Scientist: The target is a bacterial protein containing a Tse2 ADP-ribosyltransferase toxin domain.

Its sequence is: MQVEDLFLAPEDLYRLGNSTSPRLTNIRRPKDVDTIDVNGIAVVVANGKGISLSTKQRLDSAPMSGWVWKIPKGVQVPSGLRLLNDRPGHYSLCPVSNMPLDEFKGLLSKMAMKCQKVFKKQVV

The starting binder, a 65-residue minibinder, is: SFEKELAYLKIRFYMGAYNIIKTLKYGGKKEEAIKLKEKVKKITPDSDSSFQVIFNMIDEVLEEN

A model of the two together, with the target as the first chain:
């Protein structure tokens, strides 16, 4: 049986950000998520698109520099979010159901509080 | 404001209904999905016409073979 721990980090996960933030709430549409308009409110579509997180191996092989932020193995995601291991070394941090964009950002802010800034990655 | 908070609650209600209807339909319970749609429509006030996009999504799911 294929098992994914959709509600906690199954391994250490990583994200490039800046010196103060893992940049989880910097959502671009439609690149990061799809939205629809409902009564003037942007609503995120729960279709597996979300904010990217990487394994250490994928992070190390990337040609990008920046501050590395870590979500330690075993950290639970906020209720309303899930992790989807949608390809090798890549996870999508995404909503479990359609929700207002502001609510999604609020949940991502809670997740950001669980991230640890660990080192600055430089690519020579 | 109260109006924005009410709109968010209504979005969660109608989107919740959509998700349940979709789950029933793709779980092989189309008749139950249709019955739920009719119950939701029956309790939907005319003032909620701005949420019609969600009912359109429900109809698309139910019409898919």
């Amino acid at each position: 049986m294929q098992v994914e721990d959709l509600f906690l980090a199954p391994e250490d996960l990583y994200r490039l950000g800046n010196s103060t933030s893992p940049r989880l709430t910097n959502i671009r549409r439609p690149k990061d998520v799809d939205t629809i308009d409902v009564n003037g409110i942007a609503v995120v579509v729960a279709n597996g698109k979300g904010i990217s997180l990487s394994t250490k191996q994928r992070l190390d092989s990337a040609p990008m520099s920046g501050w590395v932020w870590k979500i330690p193995k075993g950290v639970q995601v906020p209720s309303g979010l899930r992790l989807l291991n949608d390809r090798p070394g890549h996870y999508s941090l995404c909503p479990v159901s359609n929700m207002p964009l502001d609510e999604f950002k609020g949940l991502l802010s809670k997740m950001a509080m669980k991230c640890q800034k660990v080192f600055k990655k430089q690519v020579v | 404001s109260f109006e924005k908070e009410l709109a968010y609650l209504k979005i969660r209600f109608y989107m919740g209904a959509y998700n349940i209807i979709k789950t029933l339909k793709y779980g092989g319970k189309k008749e139950e999905a249709i019955k739920l749609k009719e119950k939701v429509k029956k309790i939907t006030p005319d003032s909620d016409s701005s949420f019609q996009v969600i009912f359109n999504m429900i109809d698309e799911v139910l019409e898919e073979n």

What does the site look like?

Colleague: It takes in the target's strand residues I36, D37, V38, I41 and V43, loop residues N39, V45, A46 and S97 through P100, and helix residues D102 and E103. All the structures and binding outcomes here are computed from models of the complex, not measured. Each design is compared with the best so far, the reference, which for now is the starting binder.

Scientist: Take V53A, in the binder's third helix. The starting binder has no reliable placement on the target, so V53 has no assignable contacts. What happens to binding?

Colleague: It is predicted to go down. The placement stays uncertain, so contacts can't explain why.

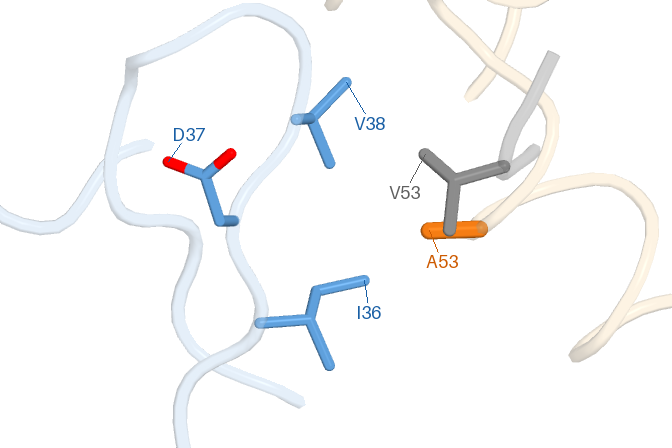
V53A near target I36, D37 and V38, with the old side chain gray, the new one orange and target residues blue. These views use one predicted model apiece and draw its polar contacts as dashes; a bond that most other predictions lack is treated as absent in the text.

Scientist: I11R, in the binder's first helix, replaces an isoleucine with no known partners. Good idea or bad idea for binding?

Colleague: Bad idea; predicted binding drops. No clear binding mode emerges to show what the added charge does.

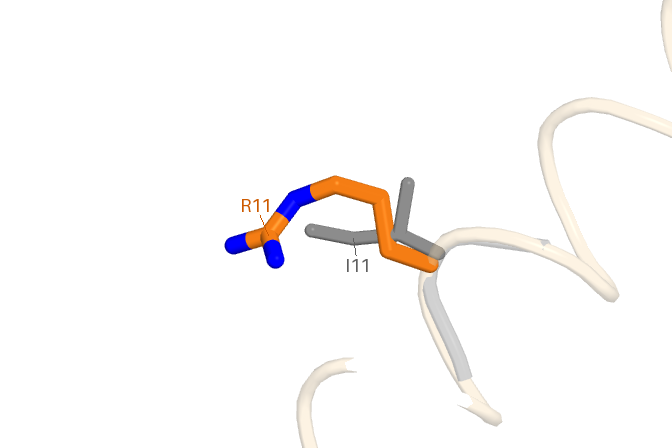
I11R, with the old binder laid onto the new pose and no target residue close enough to draw.

Scientist: S50H changes a binder loop serine, also without defined contacts. Does binding get worse or better?

Colleague: Worse, the predictions say. The complex is again too uncertain to supply a reason.

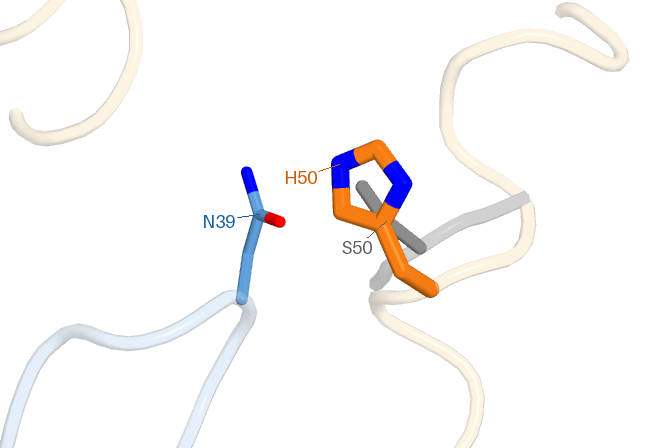
S50H near target N39.

Scientist: Summarise the consequence of M57Y, at a third-helix methionine whose partners are equally unclear.

Colleague: Reduced binding is expected, still without a dependable pose. The starting binder remains the reference.

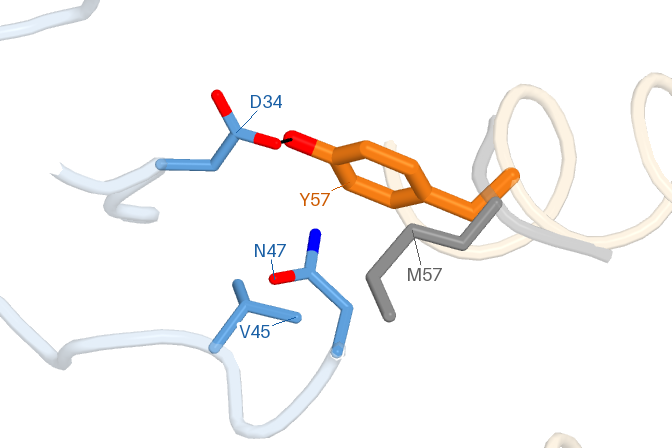
M57Y near target D34, V45 and N47, with the old binder laid onto the new pose.

Scientist: This design combines I11V and Y18W in the first helix with F51Y in a loop. None of the old residues has established contacts. Is it worse than the reference?

Colleague: No, it's predicted to be far better, and it becomes the reference. The binder now has a defined pose. Its V11 rests against target V38 and I41, and its W18 covers target I36, V45 and N98. Its Y51 meets target V38 and N39, hydrogen-bonding to the latter. A compact valine and a broad indole plausibly suit this nonpolar surface, while tyrosine adds a hydroxyl, but no one mutation can take the credit.

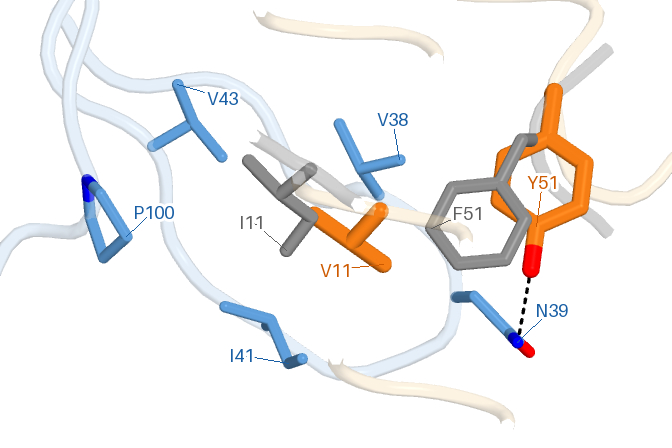
I11V and F51Y near target V38, N39, I41, V43 and P100.

Scientist: In that reference, first-helix A7 only grazes target N39. What happens to binding with A7N?

Colleague: It goes up sharply in the model, and A7N is carried forward. Binder N7 makes hydrogen bonds to both the backbone and the side chain of target N39, although binder Y51 stops packing against that residue. The amide probably secures the target loop through bonds that alanine's methyl group cannot form.

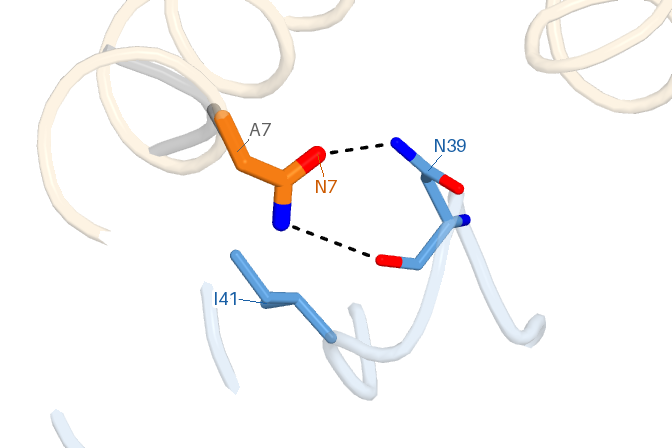
A7N near target N39 and I41.

Scientist: Now V11A, R12Y and N19R, all in the first helix. Binder V11 touches target V38 and I41, R12 forms a salt bridge with target E103, and N19 packs against and hydrogen-bonds to target N98. Good idea or bad?

Colleague: Bad; predicted binding falls steeply, and the binder loses its clear placement. Giving up nonpolar bulk, a charge pair and an amide together may be too much, though their shares can't be separated.

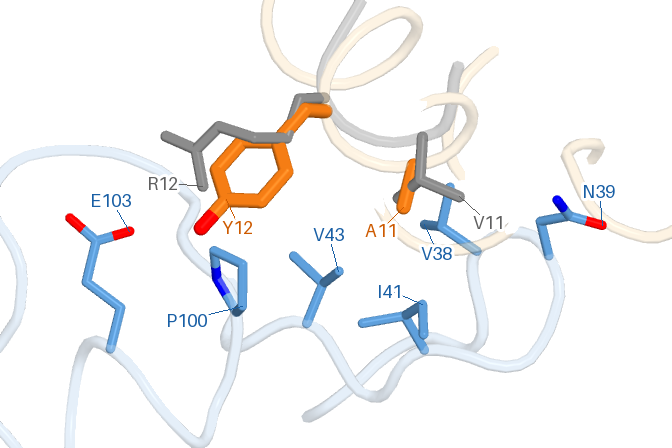
V11A and R12Y near target V38, I41, P100 and E103.

Scientist: M15V shortens a first-helix residue that lies against target V43, N98, M99 and P100. Can you tell me whether binding gets worse or better?

Colleague: Better, by prediction, so M15V joins the reference. Binder V15 keeps only target V43 and N98, and binder M57 loses its contacts with target I36 and V45. Those losses don't explain a gain. Perhaps valine fits more easily, or gives up less freedom on binding than flexible methionine.

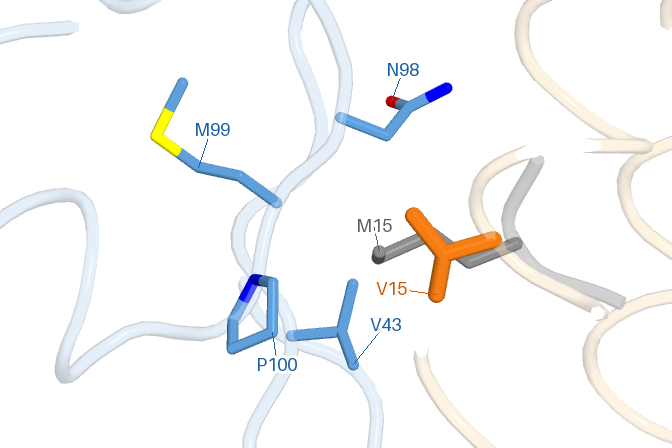
M15V near target V43, N98, M99 and P100.

Scientist: Binder K22, further along the first helix, hydrogen-bonds to the backbone of target A46. Summarise the effect of K22V.

Colleague: Essentially unaltered binding in the model, so the reference stays. Valine makes no lasting contact with the target. The lysine's bond probably contributes little, perhaps because water can satisfy the same groups.

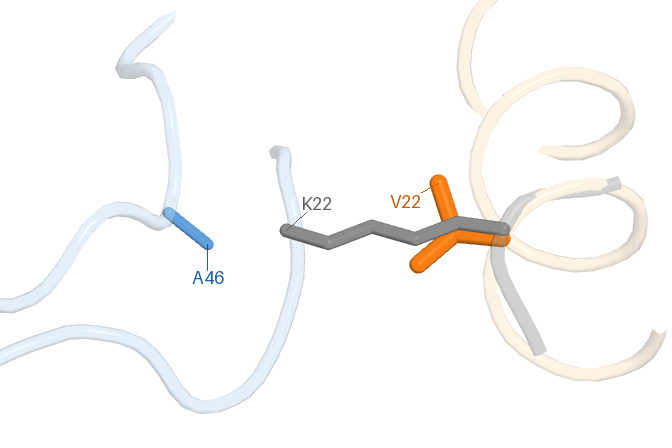
K22V near target A46.

Scientist: Here is V53A on the current reference, where binder V53 sits against target I36 and V38. Is it worse at binding?

Colleague: No, they're predicted to be comparable, and V53 stays. Alanine only brushes target I36 and D37, while binder M57 regains contact with target V45, which might compensate. The same mutation hurt the starting binder's predicted binding, so its effect seems to depend on the surrounding design.

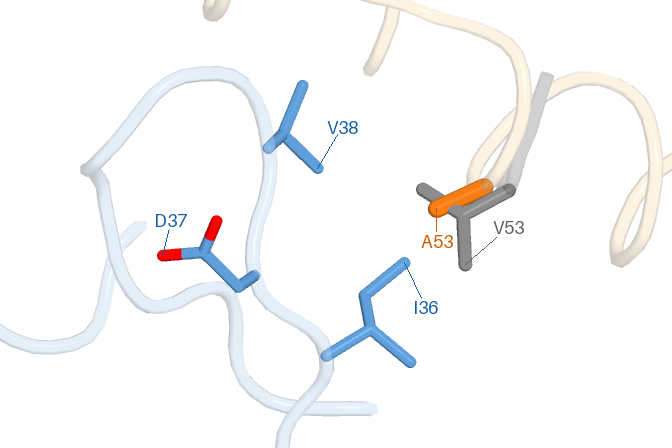
V53A near target I36, D37 and V38.

Scientist: N7D, R12H and N19D together alter the binder's hydrogen-bond partners for target N39 and N98 and its salt-bridge partner for target E103. What happens to binding?

Colleague: It is expected to go far down, with no trustworthy pose left. Aspartate lacks asparagine's side-chain donor, and histidine is shorter than arginine and mostly neutral. The shift toward negative charge may also suit this partly acidic site poorly, but no single cause is isolated.

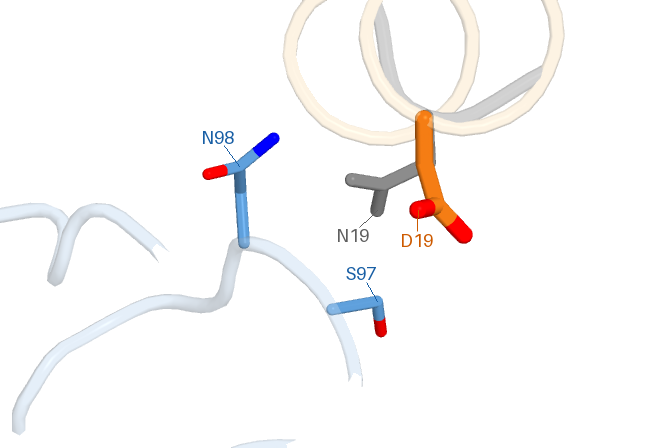
N19D near target S97 and N98, with the variant laid onto the earlier design's pose.

Scientist: Consider Y8N, R12S and Y51K. In the binder, first-helix Y8 leans on target I41 and P100, R12 pairs with target E103, and loop residue Y51 touches target V38. Good idea or bad?

Colleague: Bad; computed binding drops a long way, and the placement becomes uncertain. Losing two aromatic rings along with the salt bridge is a plausible cause. The three designs that replace R12 all fare much worse, but each carries two other mutations, so the arginine's importance is only suggested.

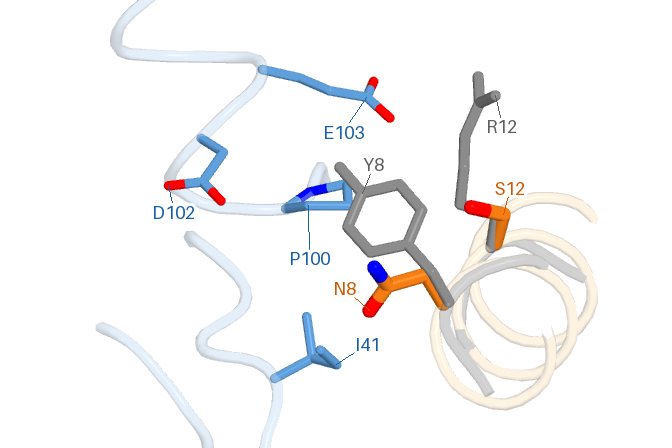
Y8N and R12S near target I41, P100, D102 and E103, with the variant laid onto the earlier design's pose.

Scientist: What about W18Y, N19D and V53I? Binder W18 spans target I36, V45 and N98, N19 bonds to target N98, and V53 touches target I36 and V38. Does binding get worse or better?

Colleague: Worse, according to the model. Binder Y18 only skims target N98, and I53 keeps just target V38, whereas D19 retains the asparagine's contacts. Binder K22 loses its hydrogen bond, Y51 shifts from target V38 to N39, and binder R12 and M57 pick up target P100 and I36, respectively. The smaller ring at position 18 is a reasonable suspect, though this design doesn't isolate it.

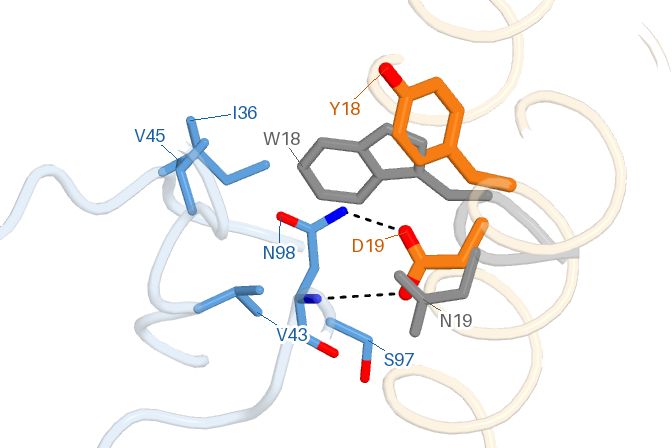
N19D and W18Y near target I36, V43, V45, S97 and N98.

Scientist: N19Q lengthens by one carbon the binder residue that packs against target N98 and bonds to its backbone and side chain. Summarise the consequence.

Colleague: Reduced predicted binding. Glutamine keeps those hydrogen bonds but lies against target S97 instead of N98. Binder R12 and M57 again gain target P100 and I36. The shorter amide may simply fit this loop better, since preserving the bonds is not enough.

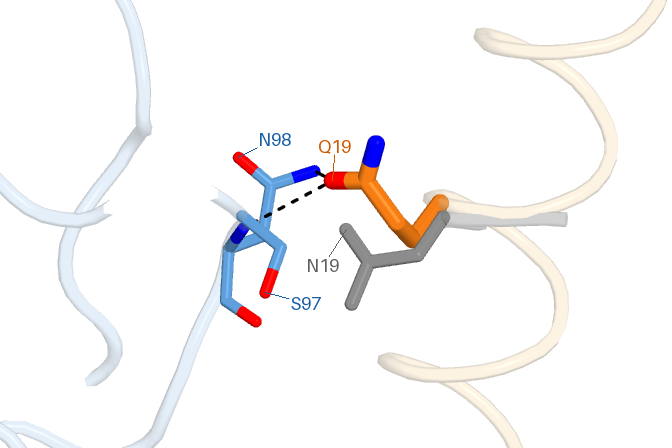
N19Q near target S97 and N98.

Scientist: W18N puts a small polar group where the binder's indole covers target I36, V45 and N98. Is it worse than the reference?

Colleague: Yes, it is predicted to bind worse. Binder N18 hardly reaches target N98. Elsewhere in the binder, N19 loses its bond to the target N98 side chain, K22 its bond to target A46, and V53 its contact with target I36, which M57 now touches. Tryptophan probably both covers the nonpolar patch and steadies neighbouring contacts, consistent with tyrosine also failing to span it.

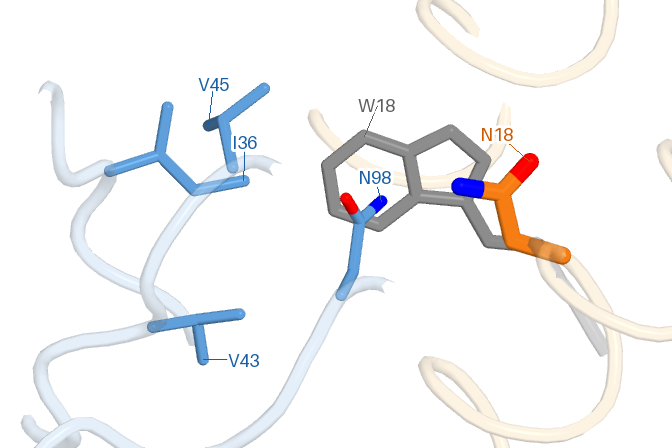
W18N near target I36, V43, V45 and N98.

Scientist: V53E introduces a charge where the binder's valine meets target I36 and V38. What happens to binding?

Colleague: It is expected to stay put, and the reference is unchanged. Glutamate still touches target I36, though not V38. Its carbon stem may supply that contact while the charged tip stays in water.

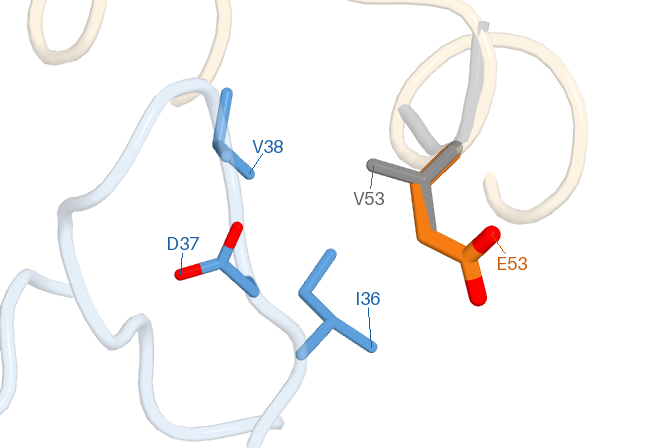
V53E near target I36, D37 and V38.

Scientist: K22R keeps the positive charge of the binder lysine that bonds to the backbone of target A46. Good idea or bad?

Colleague: Neither, really. Predicted binding holds steady, and K22 stays. Arginine bonds to the backbone of target V96 instead. Since valine does about as well with no bond at all, neither bond seems to matter much.

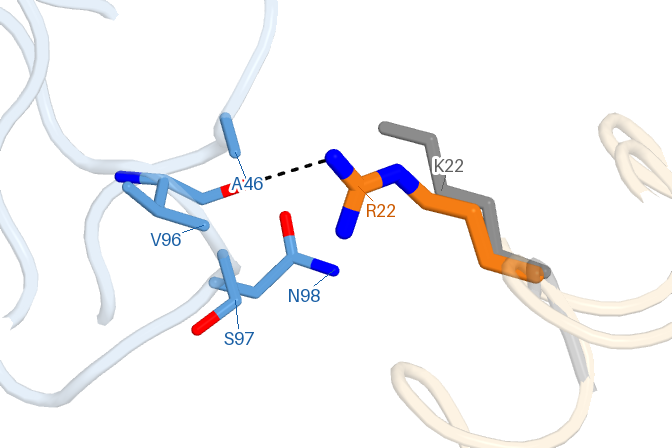
K22R near target A46, V96, S97 and N98.

Scientist: Which design is best overall?

Colleague: The one carrying A7N, I11V, M15V, Y18W and F51Y. It is predicted to bind far better than the starting binder, with a confidently modelled interface.

Its sequence is: SFEKELNYLKVRFYVGAWNIIKTLKYGGKKEEAIKLKEKVKKITPDSDSSYQVIFNMIDEVLEEN

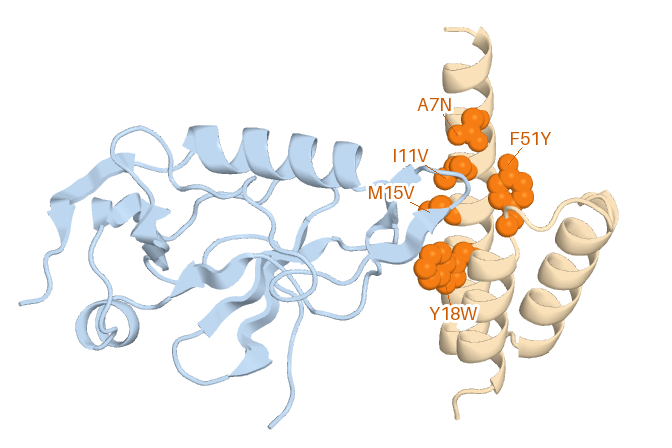
The whole final complex, with the target pale blue, the binder pale orange and side chains that differ from the start as orange spheres.

Scientist: So what does this target want from a binder?

Colleague: The predictions favor a helix with a nonpolar face and well-placed polar partners. Compact valines at binder positions 11 and 15 meet target V38, I41 and V43, while a large tryptophan at 18 covers target I36, V45 and N98. Asparagines at 7 and 19 hydrogen-bond to the target loops at N39 and N98. Single mutations support the choices at 7, 15, 18 and 19.

The other preferences rest on combined mutations and are less certain. These are binder V11, aromatic Y8 against target I41 and P100, positive R12 opposite target E103, and loop residue Y51 on target V38.

Once that interface is in place, binder positions 22 and 53 look tolerant. The predictions argue against shrinking W18, lengthening N19 or replacing several core contact residues at once. They also caution against choosing a side chain just because it touches more of the target, since valine outperforms methionine at position 15.